A patch of aromatic side chains, edged by charged groups and exposed backbone, asks two things of a binder: cover the rings with nonpolar surface, and give partners to the polar atoms that lose their water. The site considered here, on a GNAT family N-acetyltransferase from Paenibacillus, poses this problem.

Target sequence: MNFTAIFNREHMDTEDLIKVINHIFETDKNKQWYWYIDNENMSLLENYYFFGYIKLIGSHGQELIIGKYLLEYDHLISWKLFLLDEKITKQLREFCSRLRNISPYAIYLPSEYDFVNDVFEAQKWKDVLKKLHKDFGDPVSAIPSMFAQKDDHWHSDGYFIDEL

Starting minibinder, 72 residues: PKNLPKEEKKILVEEIRQDLIKILKKYDLSSDELYDLMQKYKKIFVDNGFNHSDLVDAADILYKAYREVKAQ

A model of the two together, with the target as the first chain:
Amino acid sequence: MNFTAIFNREHMDTEDLIKVINHIFETDKNKQWYWYIDNENMSLLENYYFFGYIKLIGSHGQELIIGKYLLEYDHLISWKLFLLDEKITKQLREFCSRLRNISPYAIYLPSEYDFVNDVFEAQKWKDVLKKLHKDFGDPVSAIPSMFAQKDDHWHSDGYFIDEL
Amino acid sequence: PKNLPKEEKKILVEEIRQDLIKILKKYDLSSDELYDLMQKYKKIFVDNGFNHSDLVDAADILYKAYREVKAQ
């Protein structure tokens, strides 16, 4: 299970969102981030309209997936390291905070949700929160720290909400 | 799920291309309306066994038609 973050983008126009993302990641100057396009004969927006998503891909295999209502950030770092390694927790939270102008909150969860497969039925922020609450109850009230874990079910049975 | 033969996939794509042209000539779609229409078409293709390569080919045909109508 890997680290996943979910962001609310439902209030932004998609063309404006792409401009903001291009600015944050400096995609015109930075070879570490590039747009993945399913059809190279189509513009980025045309790919978004037909396929229902677009992806910004990092040089280490990270993916920022832009859907209709949500952003999904997928990282190859394990969920367990996010929970147990304070340095990794801080680095991932700091990265996610770069998106604060898009979403005031992030949800952190293990990679059990397939955001891309849900694009056909487009889930809103509130629907994700309802499902997480149904499956796991209330969010964990504190961001993970180096404090002792109760047991290993935390990384299979919990999620966090972070104010960015 | 269905998996249409290749010839029937082409017929379906042509039918949807004609539907798109008809809609675009009659209505001035917003960006959200265009997104929803394209997602409706994509669902029809997926329900009929279009794989990713089939979807890429269909997208080319539909967006060529879109650009041609908008250029008029």
């Amino acid at each position: 299970m890997n680290f996943t973050a979910i962001f609310n983008r439902e209030h932004m126009d998609t063309e404006d969102l792409i401009k903001v993302i291009n600015h944050i990641f400096e995609t015109d100057k930075n070879k570490q981030w590039y747009w993945y396009i399913d059809n190279e004969n189509m513009s980025l927006l045309e790919n978004y309209y037909f396929f229902g998503y677009i992806k910004l891909i990092g040089s280490h295999g990270q993916e920022l997936i832009i859907g209709k209502y949500l952003l999904e950030y997928d990282h190859l770092i394990s969920w367990k390291l996010f929970l147990l390694d304070e340095k990794i927790t801080k680095q991932l939270r700091e990265f996610c905070s770069r998106l604060r102008n898009i979403s005031p909150y992030a949800i952190y969860l293990p990679s059990e949700y397939d955001f891309v497969n849900d694009v056909f039925e487009a889930q809103k922020w509130k629907d994700v929160l309802k499902k997480l609450h149904k499956d796991f109850g209330d969010p964990v009230s504190a961001i993970p720290s180096m404090f002792a874990q109760k047991d290993d079910h935390w990384h299979s049975d919990g999620y966090f909400i972070d104010e960015l | 799920p269905k998996n249409l033969p290749k010839e029937e996939k082409k017929i379906l794509v042509e039918e949807i291309r004609q539907d798109l042209i008809k809609i675009l000539k009659k209505y001035d779609l917003s960006s959200d309306e265009l997104y929803d229409l394209m997602q409706k078409y994509k669902k029809i293709f997926v329900d009929n066994g279009f794989n990713h390569s089939d979807l890429v080919d269909a997208a080319d045909i539909l967006y060529k038609a879109y650009r041609e109508v908008k250029a008029q």

Every structure below is computed rather than measured, as is every judgment of whether a swap helps or harms binding.

The binder's second helix lies against target Tyr48, Tyr49, Phe50 and Phe51, which are helical, and the loop residues Gly52 and Lys68. Its third helix also covers target Phe50 and reaches Glu46 and the loop from Asp38 to Met42. Each mutant is made from the incumbent, the best design so far, and compared with it. Swaps always refer to the binder.

Q39E+L62Q alters Gln39 in the second helix, which hydrogen-bonds to the backbone of target Tyr49 and Phe50, and Leu62 in the third, which grazes Phe50. Relative to the incumbent, the pair makes the predicted interaction weaker. Glu39 forms a salt bridge with target Lys68, and Gln62 rests on Phe50, but the backbone bonds vanish. One likely cost is that a carboxylate cannot donate hydrogen bonds as an amide does.

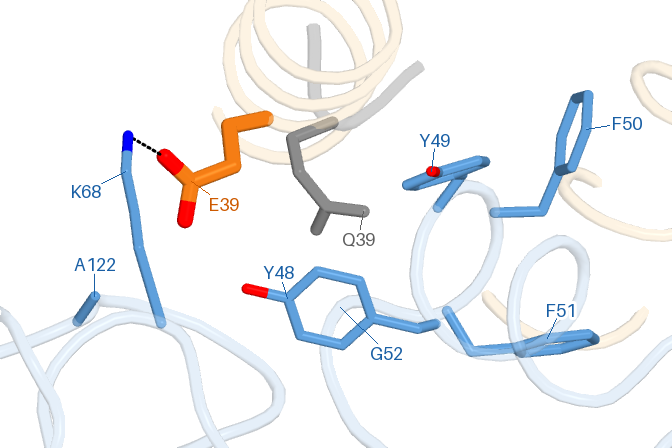
Q39E near target Tyr49, Phe50 and Lys68, with the old side chain gray, the new one orange and target residues blue. The close-ups each come from a single predicted structure, whose polar contacts are dashed; some don't hold up in repeat predictions, and the text doesn't count them.

Y35H replaces a second-helix tyrosine that lies against target Tyr48, Tyr49, Gly52 and Lys68 and bonds to the Gly52 backbone. The computed verdict is strongly destabilizing for binding. No reliable pose emerges, so one can only infer that the smaller, more polar ring fills this space poorly.

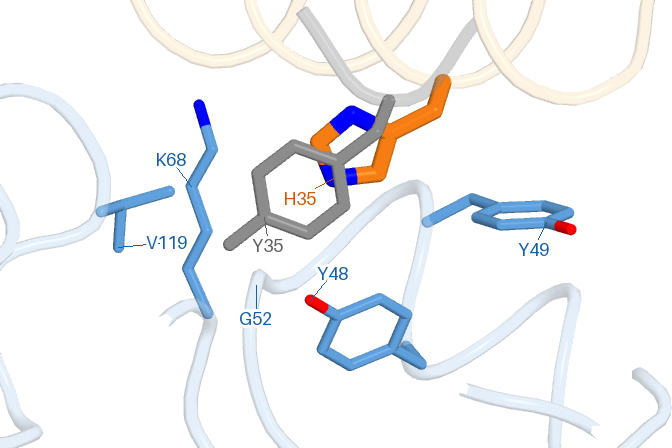
Y35H among target Tyr48, Tyr49, Gly52 and Lys68.

V56I+A59D changes the third helix, where Val56 touches target Asn39 and bonds to it through its own backbone, and Ala59 nestles against target Met42, Phe50 and Phe51. Under these swaps, predicted binding is far worse. The binder cannot be placed with confidence. Burying a carboxylate among nonpolar groups is the likelier cause, though this mutant does not separate the swaps.

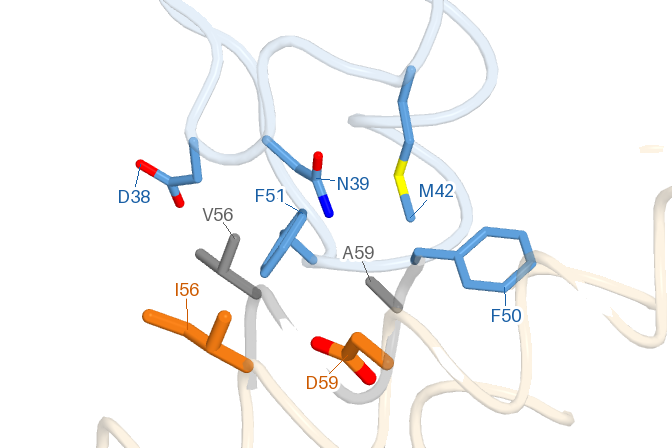
V56I+A59D beside target Asn39, Met42, Phe50 and Phe51.

V56F+R67Q replaces the same valine along with Arg67, a third-helix residue that pairs with target Glu46 and bonds to the Asn41 backbone. The modelled interaction is weaker than the incumbent's. Phe56 leaves target Asn39 for Asp38 and Phe51, while Gln67 finds no lasting partner. Either the lost salt bridge or the bulky ring could be responsible.

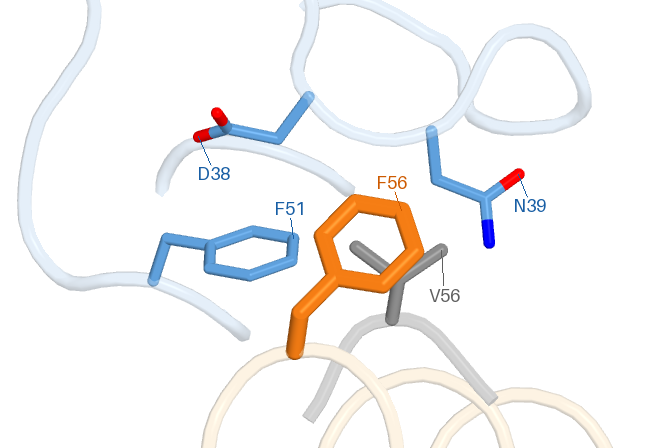
V56F with target Asp38, Asn39 and Phe51.

Q39Y exchanges only the glutamine that holds the backbone of target Tyr49 and Phe50. The swap is predicted to destabilize binding. Tyr39 reaches another patch, contacting target Val119 and Phe120 and bonding to the backbone from Phe120 to Ala122. Meanwhile binder Phe45 and Leu55 come away from target Phe50. Contacts at the periphery apparently do not repay those lost at the center.

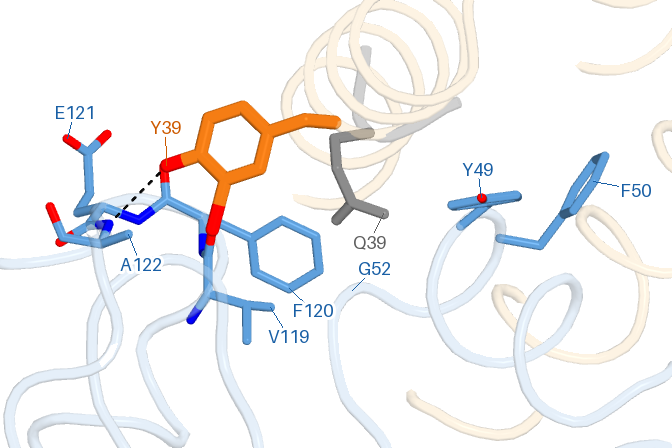
Q39Y with target Tyr49, Phe50 and Val119 through Ala122.

H52Y+A59W enlarges two third-helix residues: His52, which touches and hydrogen-bonds to target Asp38, and Ala59, beside target Met42, Phe50 and Phe51. With this pair, binding is expected to be worse. Tyr52 keeps the hydrogen bond. Trp59 meets both target rings and bonds to the Phe50 backbone, but leaves Met42, and binder Phe45 and Leu55 lose Phe50. The indole may crowd out its neighbors.

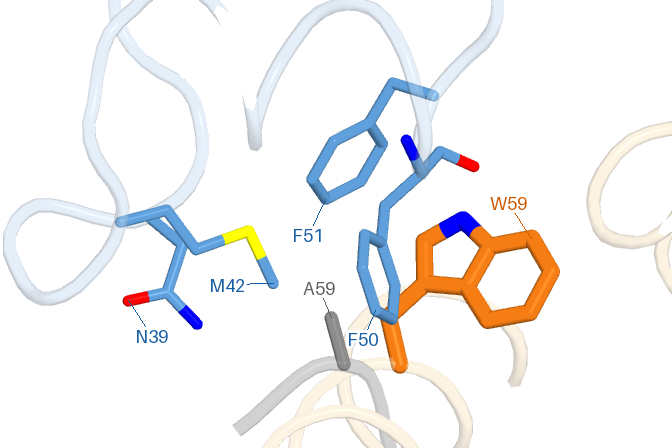
A59W against target Met42, Phe50 and Phe51.

K42Y replaces a second-helix lysine that lies along target Phe51 and bonds to its backbone. Compared with the incumbent, it weakens the computed interaction. Tyr42 engages the ring and backbone of target Phe50 instead, the binder shifts, and its Gln39 loses its backbone bonds. A rigid ring seems a poor substitute for a long, flexible cation here.

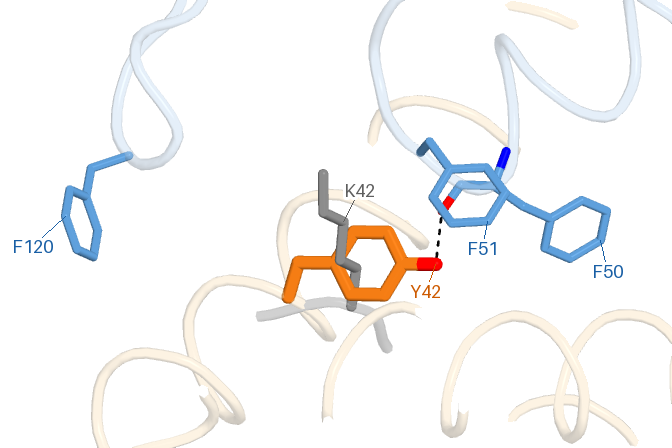
K42Y near target Phe50, Phe51 and Phe120.

D60H changes a third-helix aspartate that hydrogen-bonds to target Asn39. The prediction classes it as destabilizing. His60 only brushes target Asn39 and Met42, and binder Gln39 again lets go of the target backbone. The position probably needs a compact polar group shaped to meet the asparagine.

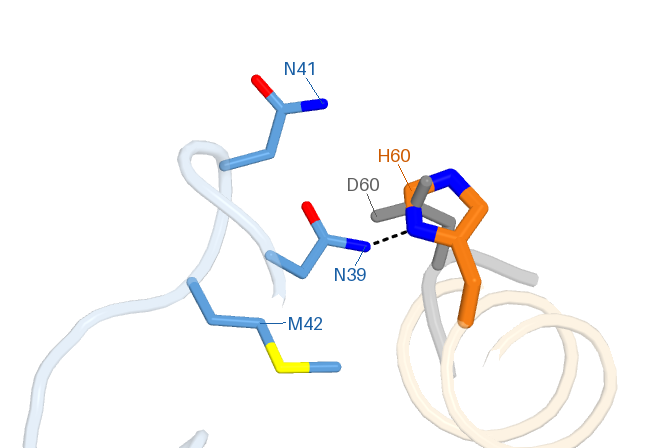
D60H beside target Asn39, Asn41 and Met42.

Y35F+K42Q removes the tyrosine hydroxyl that bonds to target Gly52 and the lysine that holds target Phe51. Under these swaps, modelled binding is worse. Phe35 preserves the ring's packing without the hydrogen bond, while Gln42 turns to the target's Phe50 backbone and Phe120. Both give up an original backbone bond, so either may contribute.

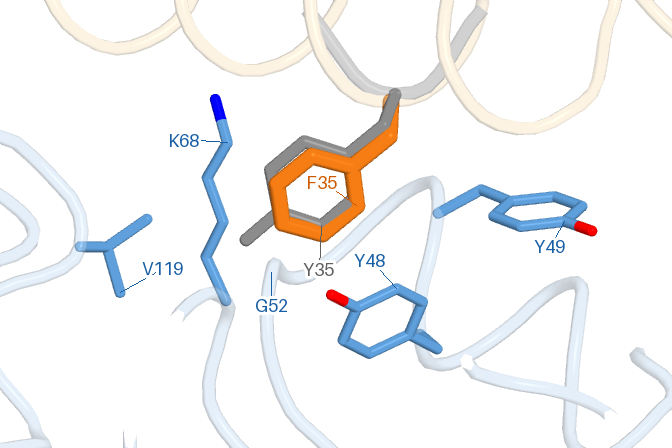
Y35F among target Tyr48, Tyr49, Gly52 and Lys68.

D36Q+F45L alters the second helix at Asp36, salt-bridged to target Lys68, and Phe45, which leans on target Phe50. Together they make the predicted interaction weaker. Gln36 scarcely reaches the lysine, and Leu45 has no stable contact with the target. A charge pair and a ring contact disappear together, leaving their shares of the cost unknown.

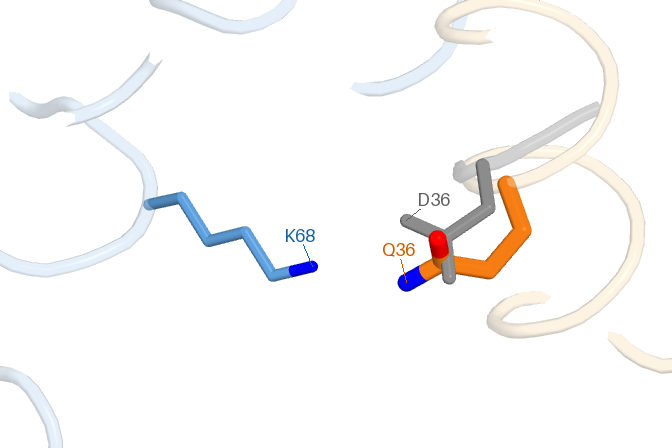
D36Q opposite target Lys68.

K42R+V56I revisits the lysine on target Phe51 and the valine on target Asn39. The computed verdict is stabilizing, and this mutant replaces the starting design as the incumbent. Arg42 bonds to the backbone of target Phe50 and Phe51 and lies against both rings and Phe120, while Ile56 keeps the valine's contacts. A flat guanidinium can both donate hydrogen bonds and cover aromatic surface, which plausibly helps, although the isoleucine may share the credit.

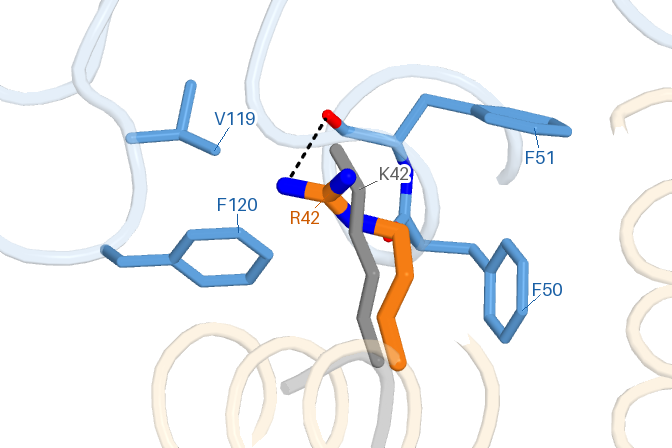
K42R with target Phe50, Phe51 and Phe120.

Q39H+R42Q replaces the glutamine and arginine that between them hold the target backbone from Tyr49 to Phe51. With both changed, predicted binding is far worse. No trustworthy pose is found. The replacements may be too short to maintain those bonds, but there are no contacts to confirm it.

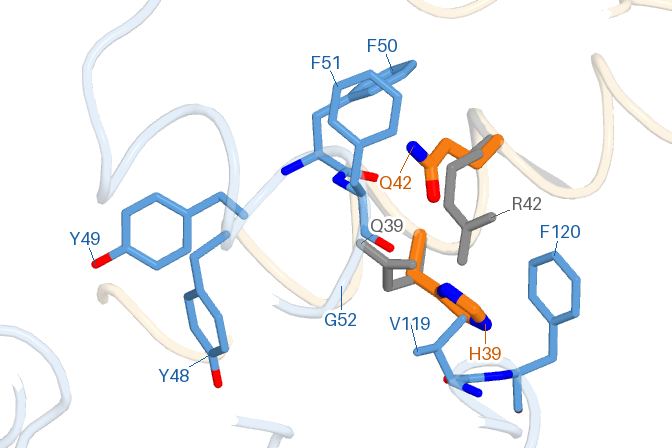
Q39H+R42Q laid onto the incumbent's pose, near target Tyr49, Phe50 and Phe51.

Q39W+L62V changes that backbone-binding glutamine and the leucine at the edge of target Phe50. Against the incumbent, the modelled interaction is much weaker. Trp39 settles on target Gly52, Phe120 and Ala122, and Val62 meets Phe50. The binder moves, and its Phe45 and His52 lose their packing. As with tyrosine at position 39, a large ring appears to trade well-placed hydrogen bonds for less useful surface.

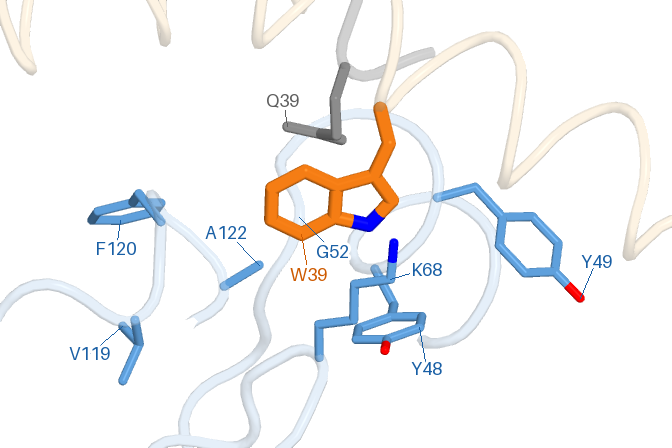
Q39W near target Gly52, Phe120 and Ala122.

S31D replaces a second-helix serine that touches and hydrogen-bonds to target Tyr49. It is predicted to stabilize binding and joins K42R+V56I in the incumbent. Asp31 keeps the serine's contacts and adds bonds to the side chain and backbone of target Thr14. Bridging Thr14 and Tyr49 seems to outweigh any repulsion from the nearby target Asp13.

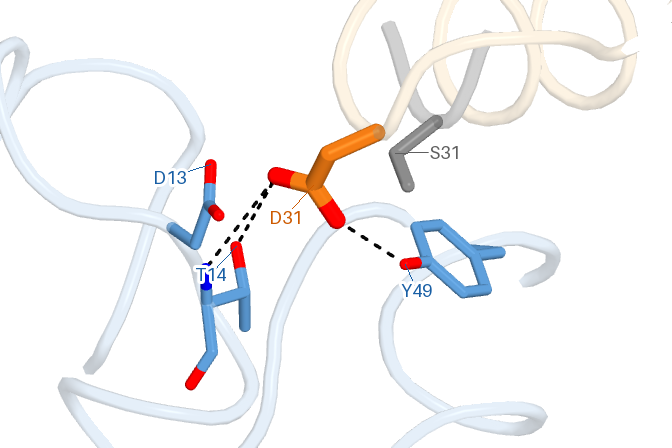
S31D with target Asp13, Thr14 and Tyr49.

I56V+A59K reverts Ile56, now touching target Asn39 and Phe51, and replaces the alanine against target Met42 and Phe50. Under this pair, computed binding is far worse. Lys59 packs against target Met42, Phe50 and Phe51, but Val56 makes only glancing contacts, and binder Gln39 and Arg42 each lose a contact with Phe50. As with aspartate, a charge at position 59 is probably costly to bury, though neither is tested alone.

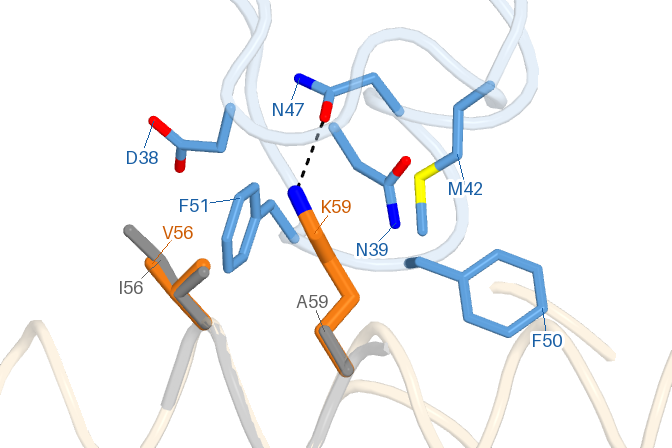
I56V+A59K near target Asn39, Met42, Phe50 and Phe51, with the old binder laid onto the new pose.

Y63R+R67H alters Tyr63, which rests on target Met42 and Glu46, and the arginine one turn along that binds target Glu46 and Asn41. The swaps weaken the predicted interaction. Arg63 takes over the salt bridge and reaches target Phe50, and His67 bonds to Glu46, yet binder Asp31, Leu55 and Ile56 each lose a contact. Moving the charge may disturb the fit elsewhere.

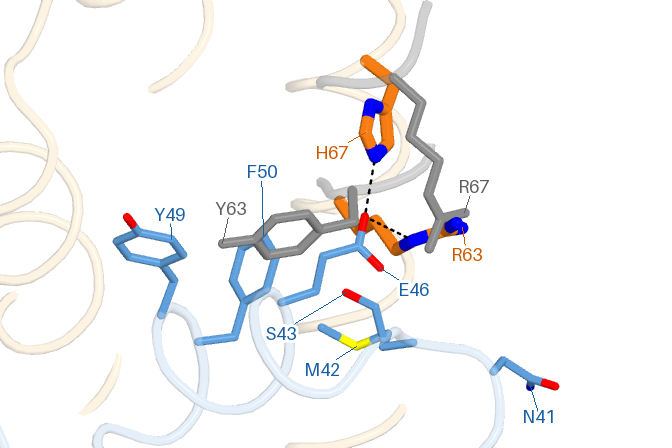
Y63R+R67H around target Asn41, Met42, Glu46 and Phe50.

Y35R replaces the tyrosine lodged among target Tyr48, Tyr49, Gly52 and Lys68. The modelled effect on binding is strongly destabilizing. Arg35 keeps all those partners and adds a bond to the target Val119 backbone, so its own contacts do not explain the result. A cation beside target Lys68 may be unfavorable, and binder Arg42 and Phe45 also lose their packing with target Phe50.

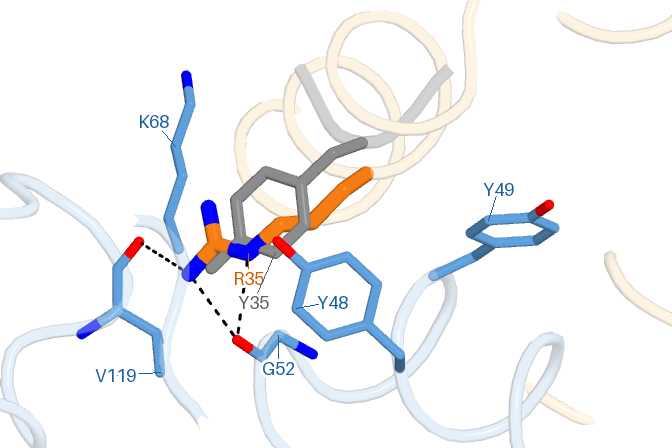
Y35R among target Tyr48, Tyr49, Gly52, Lys68 and Val119.

D31E+F45M lengthens the aspartate bridging target Thr14 and Tyr49 and replaces the phenylalanine on target Phe50. With these swaps, binding is expected to be far worse. Glu31 holds Thr14 but loses the Tyr49 hydrogen bond, Met45 still touches Phe50, and binder Asp60 and Arg67 release target Asn41. These modest changes do not fully account for so large a drop.

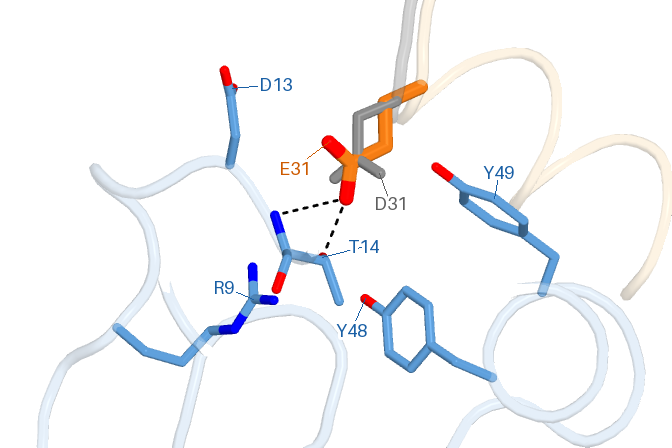
D31E beside target Asp13, Thr14 and Tyr49.

D60N+Y63F neutralizes the aspartate now bonded to target Asn39 and Asn41 and removes the hydroxyl from the tyrosine on target Met42 and Glu46. Relative to the incumbent, the pair makes the predicted interaction stronger, and both swaps are kept. Asn60 retains the bond to Asn39, and Phe63 extends its packing to target Phe50. Binder Asp31 gains packing with target Asp13 and Thr14, although binder Ile56 and Arg67 each lose a hydrogen bond. Less polar groups may be easier to bury beside the aromatic patch, but neither swap is tested alone.

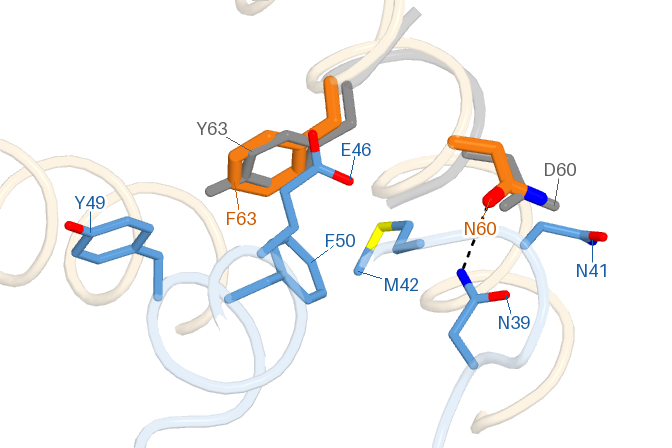
D60N+Y63F with target Asn39, Asn41, Met42, Glu46 and Phe50.

The best design overall carries S31D+K42R+V56I+D60N+Y63F. It is predicted to bind far better than the start, and its interface is modelled with confidence.

Final sequence: PKNLPKEEKKILVEEIRQDLIKILKKYDLSDDELYDLMQKYRKIFVDNGFNHSDLIDAANILFKAYREVKAQ

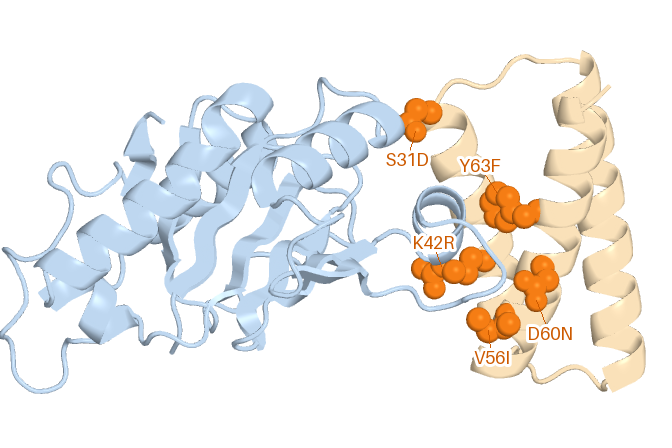
The final complex, with the target pale blue, the binder pale orange and the side chains that differ from the start as orange spheres.

The predictions favor a close nonpolar cover over target Tyr49, Phe50 and Phe51, supplied by binder Leu34, Met38, Phe45, Leu55, Ile56 and Phe63, with a small alanine at 59. They favor tyrosine at 35, offering both ring and hydroxyl, and glutamine at 39 to bond to the target backbone. Position 42 suits a long cation such as arginine, though in the final model it retains only its packing against target Phe50.

Around the rim, the preferred binder has a short acid at 31 for target Thr14 and Tyr49, an acid at 36 for target Lys68, a compact hydrogen-bonding group at 60 for target Asn39, and arginine at 67 for target Glu46. Several of these preferences rest on paired swaps and are correspondingly less certain. The predictions argue against charge or bulk at 59, rings at 39, 42 or 60, and histidine or arginine at 35. They also caution against gaining contacts at the edge while loosening the hold on target Phe50 and the backbone around it.